Side-chain swaps in a nanobody against a Pseudomonadota peptidase

A glutamate, the second of two in a row on a loop, was the landmark of this site on the target, a peptidase from Pseudomonadota (possibly just one domain of it). Beside the acidic pair ran strands bearing leucines and valines, and a second loop offered an isoleucine. Nothing was measured in a lab: every structure and every effect described here was a computer prediction.

Target sequence: MSACAGSEPFALQVIGNSMMPEFPDGCIVIIEPDGVIKDGSYVVADTDEEVLLRRARTDGNKWWLEALEPGHPDIPSPGPTSMRGLVIQRAGRRRKDRKYYL

Starting nanobody: QVQLQESGGGLVQAGGSLRLSCATSTHTFSLYSMAWFRQAPGKEREFVAVLGRSGSYTDYANSVKNRFTISRDNAKNTVYLQMNSLKPEDTAVYYCAASRSGYGGILRQGDVNWGQGTQVTVSS

Predicted starting complex, target first:
Amino acid sequence: MSACAGSEPFALQVIGNSMMPEFPDGCIVIIEPDGVIKDGSYVVADTDEEVLLRRARTDGNKWWLEALEPGHPDIPSPGPTSMRGLVIQRAGRRRKDRKYYL
Amino acid sequence: QVQLQESGGGLVQAGGSLRLSCATSTHTFSLYSMAWFRQAPGKEREFVAVLGRSGSYTDYANSVKNRFTISRDNAKNTVYLQMNSLKPEDTAVYYCAASRSGYGGILRQGDVNWGQGTQVTVSS
């Protein structure tokens, strides 16, 4: 119903190292607000502290958010309703640096 | 728009320390994620450190890890960057940045408020 909540895809620049090596600092990701989020999806998610780029995980009952770099604890999540969207593309200056996600 | 004013830059010898400050004009400072970036001559602006809204979340560029510490004082509406064990390659203009959209490993284009920068020069 809320078509306006599903805004057009938008770009974000990755900051920091928490999603190395998949999303290096400074890379650009394209976010689809209406994307279908499932186990293993990369997402932009709200948490109590911050809006984070993370890997969404689920066991069918619970959701949590993982960083790819060690040293970042898993964060419990209410699930897709707390997520701003799905990463559908990693942009890059060279074609070999670009990657598409479902 | 929040306005940001950096201070504390200067000339320091290698191995020395500086503390940068970034004061803000907004009464809602605690709603902002705060970050430091730097730009050396002829290079692109690069990430240095980020601090989440409540002060619990931090991340650092690998080149400054264990040497730099970001912190905030919400009572003074100020974010700090403590820079220890400085090296000549730390020479740059340092910029404070604020975002209500969050930084947490991402930067939404167009939603960032930037300061004017403060020069840090590290001599050998």

Residues were numbered sequentially along each chain, with no antibody numbering scheme. In the starting model, the binder's CDR2 loop faced the target's glutamates, E49 and E50. Its CDR3 loop reached the strands around target L12, Q13 and V44, while its framework residue F47 lay against target I15, G16 and D25. Each mutant was compared with the parent sequence, meaning the best design up to that point.

1. The first mutant was R53N/G105Y. In CDR2, R53 had rested against target E49 and shared a backbone hydrogen bond with it, while G105 in CDR3 had only grazed target Q13, V14 and I15. The pair was predicted to be very harmful. No reliable pose emerged, and this mutant alone could not show which swap was responsible.

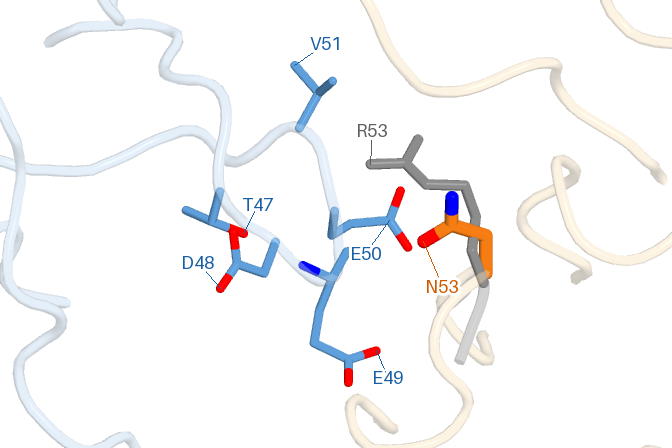
R53N is laid onto the parent's pose near target D48, E49 and E50, with the old side chain gray, the new one orange and the target's residues blue. These views use one predicted model apiece and draw its polar contacts as dashes; the text follows the consensus of the predictions, so the two can differ.

2. R53W/G105Q changed the same two binder residues, the arginine on target E49 and the glycine near target I15. The prediction was harmful, though less severely so, and the binder again could not be placed with confidence. Both mutants had removed a positive charge beside an acidic loop, a plausible shared cost.

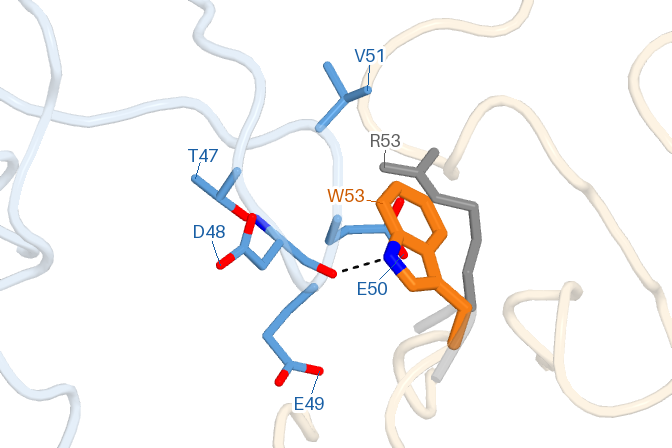
R53W is shown beside target D48, E49 and E50.

3. Y57R/Y103R replaced two binder tyrosines. Y57 in CDR2 had lain across target E49, E50 and L52, and Y103 in CDR3 had hydrogen-bonded through its backbone to target E50. These swaps were computed to be strongly harmful, leaving the pose uncertain. Extra positive charge near the glutamates apparently could not make up for losing both rings.

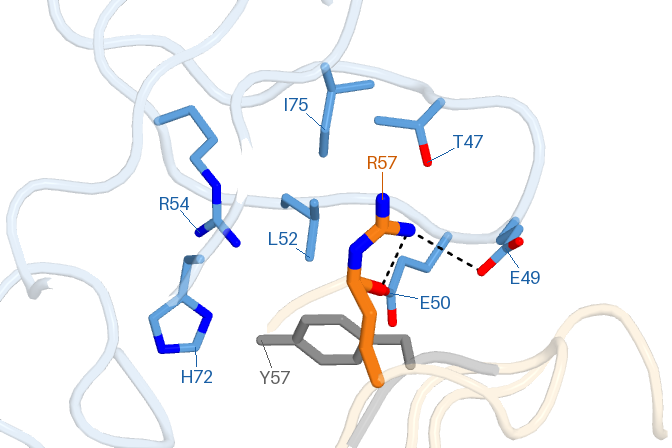
Y57R appears among target E49, E50, L52 and R54.

4. R53N was tried alone, replacing the arginine that had leaned on target E49. It was predicted to be very harmful and gave no dependable pose. This swap was therefore enough for a large loss without G105Y. Short, neutral asparagine probably lacked the reach and charge that suited arginine to the acidic loop.

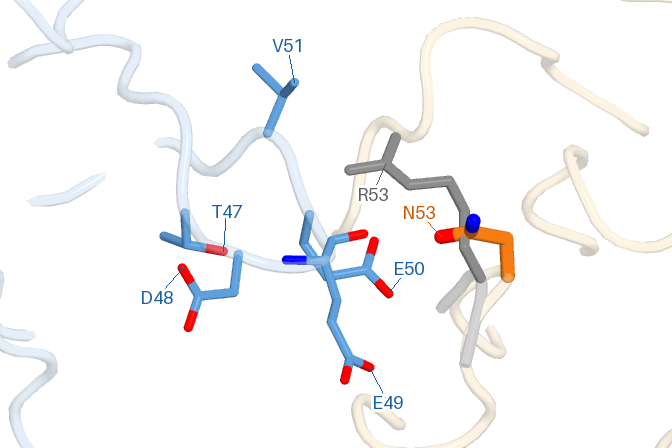
The single swap R53N is drawn with target T47 through V51.

5. In G52S/Y103R, the CDR2 glycine had made only glancing contact with target E49 and E50, and the tyrosine's backbone had bonded to target E50. The modelled effect was severely harmful, with no trustworthy structure to explain it. Y103R had now appeared in two poor mutants, which made it a suspect without isolating it.

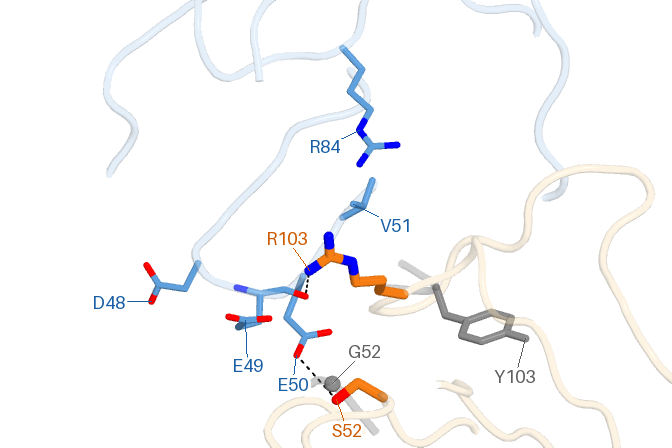
G52S and Y103R are shown with target E49, E50, V51 and R84.

6. L107W enlarged a CDR3 leucine that had touched target Q13 and I15. The swap was predicted to be very helpful and entered the parent sequence. W107 stayed against target I15 and formed a backbone-to-backbone hydrogen bond with target Q13. Elsewhere, binder V50 met target I15, binder F47 met target N17, and binder D59 bonded to target H72, while binder S33, R53 and S54 lost hydrogen bonds to the glutamates. The broad indole seemed to settle the binder toward the I15 loop, a shift worth more than the bonds given up.

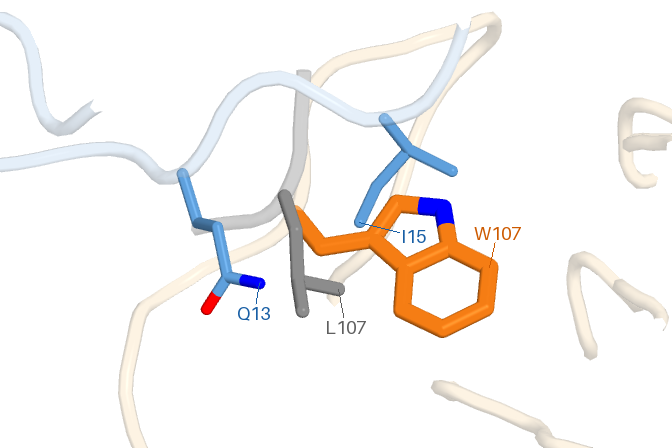
L107W is pictured next to target Q13 and I15.

7. Y103I/W107Y altered the tyrosine then resting on target V51 and the new tryptophan at target Q13 and I15. Together they were strongly harmful in the prediction. Y107 kept the same kinds of contact as tryptophan, and the I103 backbone bonded to target E50. However, the recent gains at binder F47, V50 and D59 vanished, and older bonds from binder S33 and S54 returned. This suggested a slide back toward the starting arrangement, though either swap could have caused it.

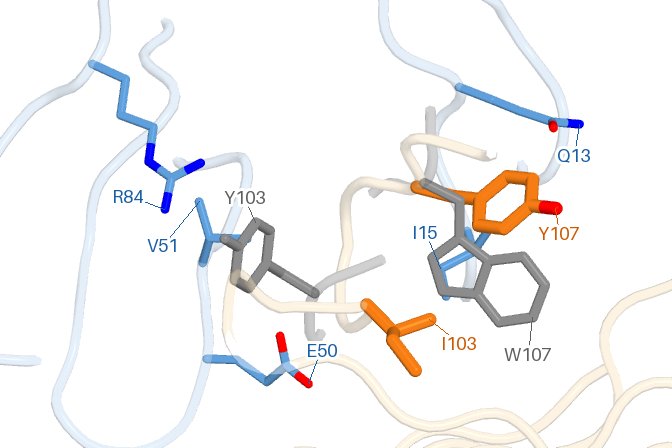
Y103I and W107Y appear with target Q13, I15, E50 and V51.

8. G52S/Y57D changed a glycine that had skimmed target E50 and a tyrosine that had covered target E50, L52 and H72. Modelling found the combination very harmful. S52 gained a hydrogen bond to target E50, but D57 scarcely reached the target, and binder D59 lost its bond to target H72. Trading a broad ring for a short acid beside a glutamate probably cost surface contact and added repulsion.

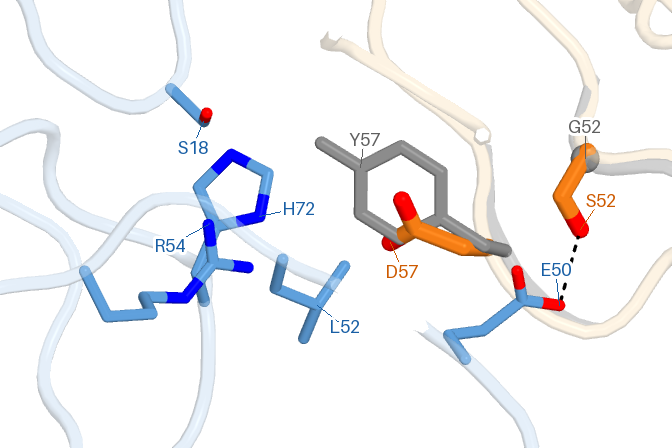
G52S and Y57D are drawn near target E50, L52, R54 and H72.

9. G52N/I106L paired another swap of the glycine near target E50 with one in CDR3, where I106 had sat against target L12, V44, V51, L52 and L53. Predicted to be helpful, both swaps joined L107W in the parent sequence. N52 lay against target E50 and hydrogen-bonded to it, while L106 exchanged target V51 for V14. Binder S56 and Y103 gained contacts with the acidic loop, although binder D59 lost its bonds to the backbone of target N17 and S18. The benefit could have come from the new amide, from leucine's different branching, or from both.

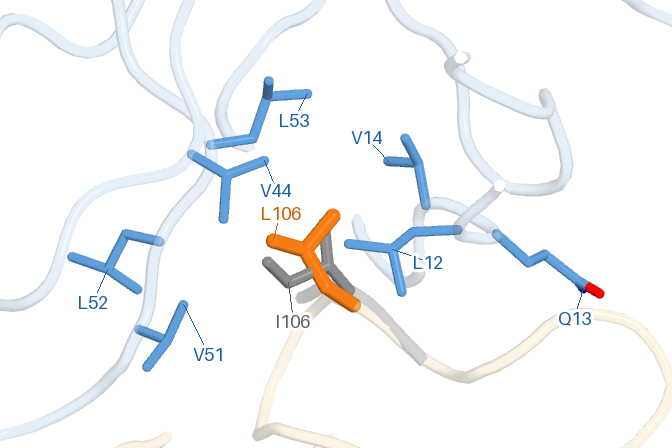
I106L is shown among target L12, V14, V44, L52 and L53.

10. Y103Q replaced a tyrosine that had contacted target E50 and V51 and hydrogen-bonded to target R84. The predicted effect was harmful. Of those contacts, Q103 retained only the one with V51. Glutamine can also form hydrogen bonds, but its narrow, flexible chain seemed unable to span this surface as the ring had.

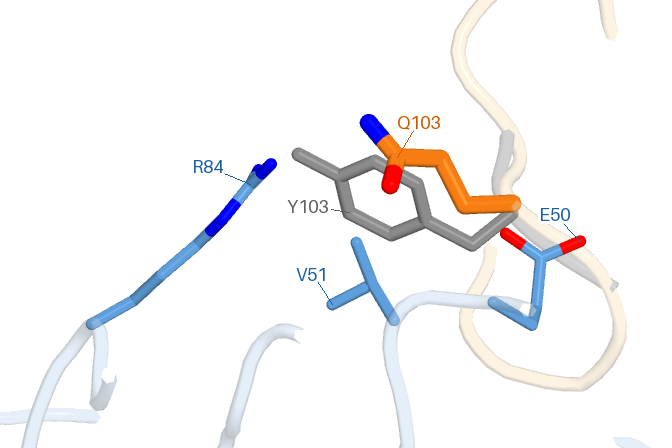
Y103Q is seen with target E50, V51 and R84.

11. D59L/L106Y changed a CDR2 aspartate only loosely touching target G16, N17, S18 and H72, along with the leucine on the target's hydrophobic strands. The mutant was computed to be highly harmful. L59 picked up contact with target G16 and S18, but Y106 let go of target L12 and V44, which binder Y103 touched instead. Tyrosine may have been too bulky and polar for leucine's place, although D59L could have contributed.

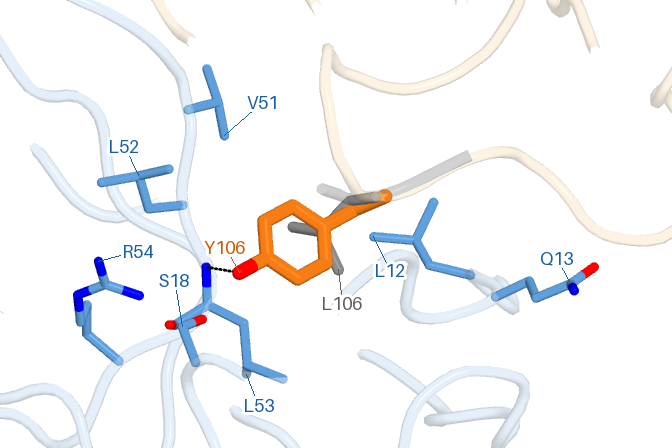
L106Y is drawn beside target L12, V51, L52 and L53.

12. S56G/L106S shortened two side chains. S56 in CDR2 had bonded to the backbone of target E49, and L106 had touched target L12, V14, V44, L52 and L53. A large harmful effect was predicted. G56 made no lasting contact and S106 kept only target L12, though binder D59 regained its bonds to target N17 and S18. Small, polar serine probably left much of the hydrophobic patch uncovered, on top of the bond lost at position 56.

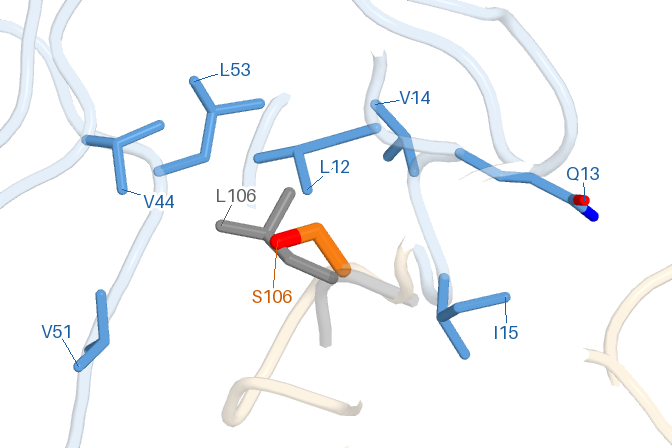
L106S appears with target L12, V14, V44 and L53.

13. D59R/G105R put arginines in place of the aspartate at the fringe of the target's G16 to S18 stretch and the glycine whose backbone by then paired with that of target I15. The swaps were predicted to be very harmful. The pose was too uncertain to read contacts from, so crowding by the long side chains remained only a guess.

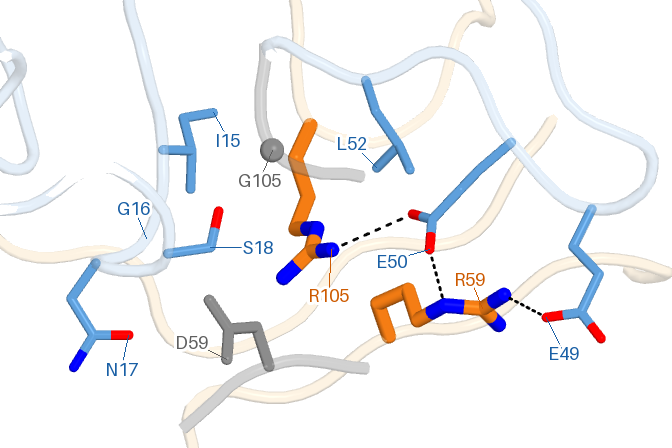
D59R and G105R are shown near target I15, N17, S18 and E50.

14. Y103F removed just the hydroxyl from the tyrosine that had lain on target E50 and V51 and bonded to target R84. This swap was predicted to be harmless, with no clear gain, and the parent sequence kept its tyrosine. F103 touched all three target residues without the hydrogen bond. Set beside Y103Q, this implied that the ring mattered more than its polar tip.

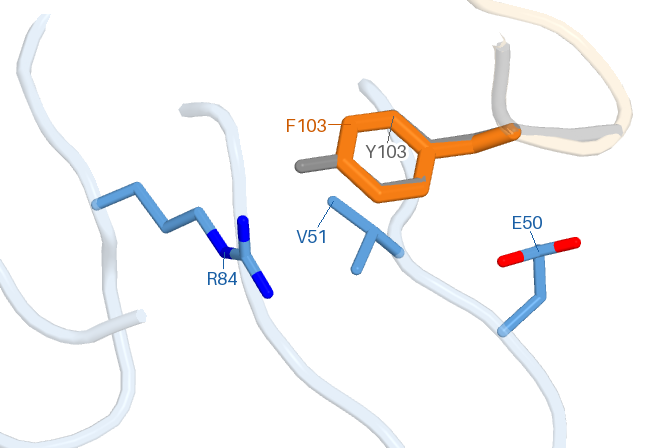
Y103F is pictured against target E50, V51 and R84.

15. G104S/L106M changed a CDR3 glycine whose backbone had bonded to target E50, plus the leuc­ine on the hydrophobic patch. The computed outcome was strongly harmful. S104 added a hydrogen bond and close contact with target E50, and M106 traded target V14 for V51. Meanwhile, binder N52, S56 and Y103 each lost a contact with the acidic loop. Serine may have displaced its neighbours there, or flexible methionine may have fitted the patch less well.

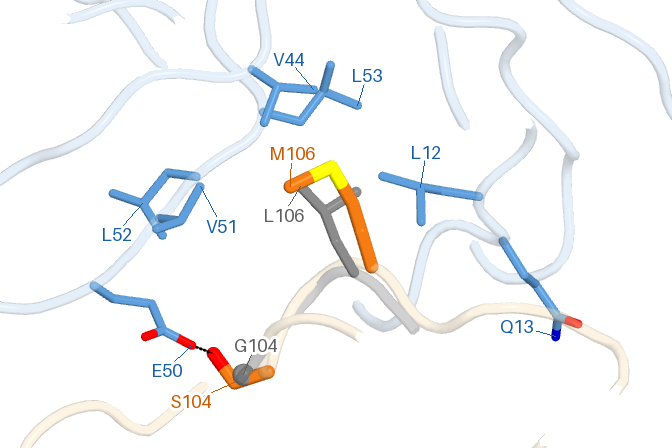
G104S and L106M are drawn with target L12, V44, E50 and V51.

16. Y57H gave a smaller ring to the binder position lying over target E50 and L52. It came out as harmful in the model. H57 still touched both residues, but binder S56 lost its bond to target E49 and binder Y103 slipped off target E50. A larger, less polar ring probably supported this part of the interface better.

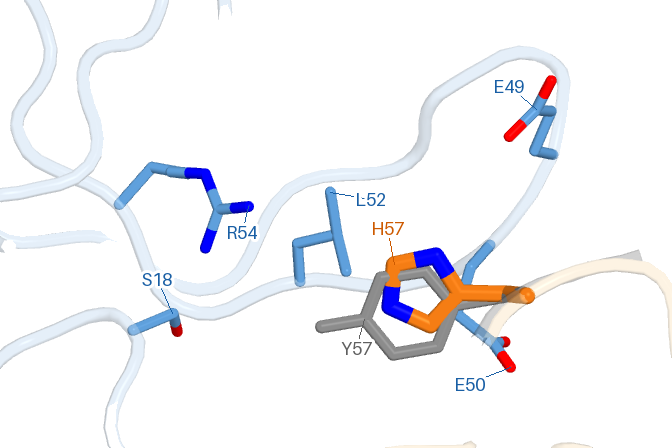
Y57H is seen beside target E49, E50 and L52.

17. Y57F/G105V altered the same tyrosine over target E50 and L52, and the glycine paired with the backbone of target I15. The two swaps were predicted to be helpful and were carried into the parent sequence. F57 kept both contacts and added target E49, while V105 preserved the backbone bond. Binder F37 moved from target I15 to D25, binder Y103 moved from target E50 to L12, and binder K65 bonded to the backbone of target G71. A more hydrophobic ring or a stiffer CDR3 could explain the gain, but neither swap was tested alone.

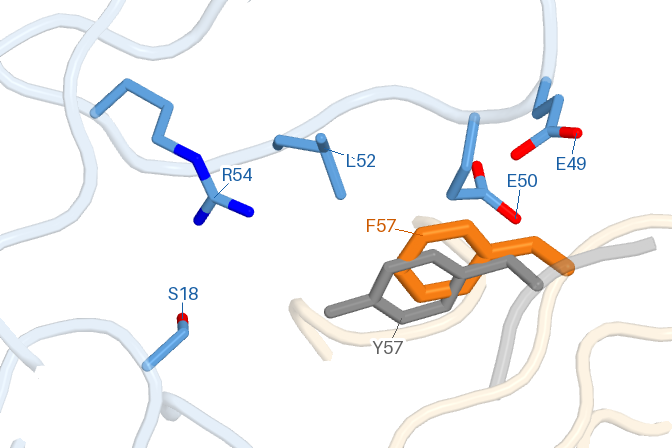
Y57F is shown with target E49, E50, L52 and R54.

18. G104H added a side chain where glycine had bonded to target E50 through its backbone. The prediction marked it as very harmful. H104 kept that bond, made another and pressed against E50, yet binder S56 lost its bond to target E49. The mutant containing G104S had shown the same pattern, suggesting that a side chain here disturbed the fit of CDR2 against the acidic loop.

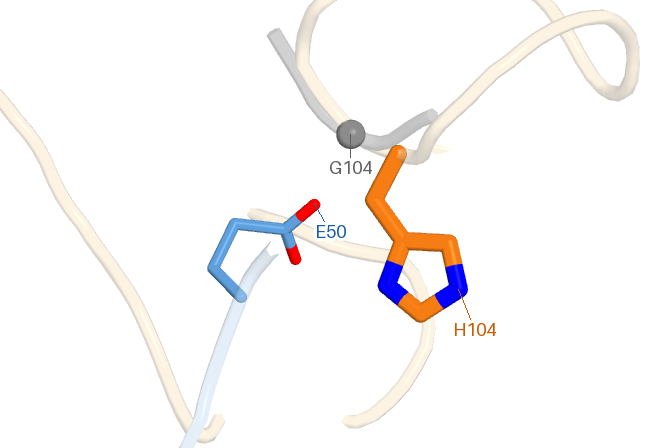
G104H appears next to target E50.

The best design overall was mutant 17, which carried G52N/Y57F/G105V/I106L/L107W. Its interface was modelled with confidence and was predicted to be far better than that of the starting nanobody.

Final sequence: QVQLQESGGGLVQAGGSLRLSCATSTHTFSLYSMAWFRQAPGKEREFVAVLNRSGSFTDYANSVKNRFTISRDNAKNTVYLQMNSLKPEDTAVYYCAASRSGYGVLWRQGDVNWGQGTQVTVSS

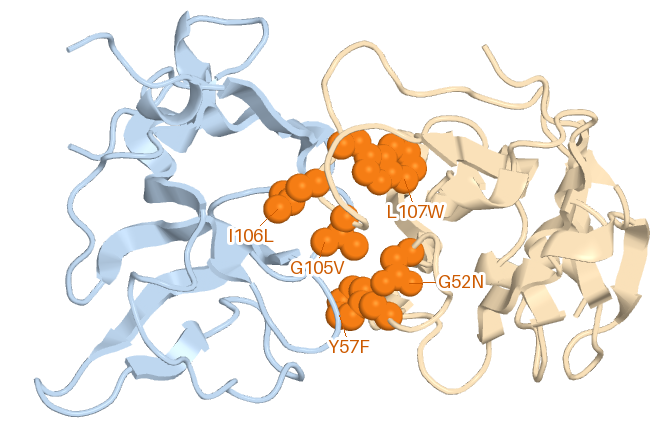
The whole final complex is shown with the target pale blue, the binder pale orange and the side chains that differ from the start as orange spheres.

The predictions favored a binder whose CDR3 combined hydrophobic cover with backbone hydrogen bonds. Tryptophan at 107, lying on target I15 and pairing with the backbone of target Q13, gave the clearest gain from a single swap. Position 106 appeared to need a branched aliphatic side chain for target L12, V14, V44, L52 and L53, with leucine in the best design. Position 103 preferred an aromatic ring, tyrosine or phenylalanine, against target V51 and R84. Glycine was favored at 104, while 105 accepted valine and kept its backbone bond to target I15.

At the target's acidic loop, the favored binder had asparagine at 52 for hydrogen bonding and phenylalanine at 57 across target E49, E50 and L52, though each arrived with a partner swap. Arginine at 53 was preferred to asparagine, at least in the starting design. The predictions argued against histidine at 57 or 104 and glutamine at 103. Less directly, through double mutants, they also argued against aspartate at 57, against serine, methionine or tyrosine at 106, and against adding arginines around the site. Extra hydrogen bonds to target E50 were no guarantee of a predicted gain, especially when neighbouring contacts were lost in exchange.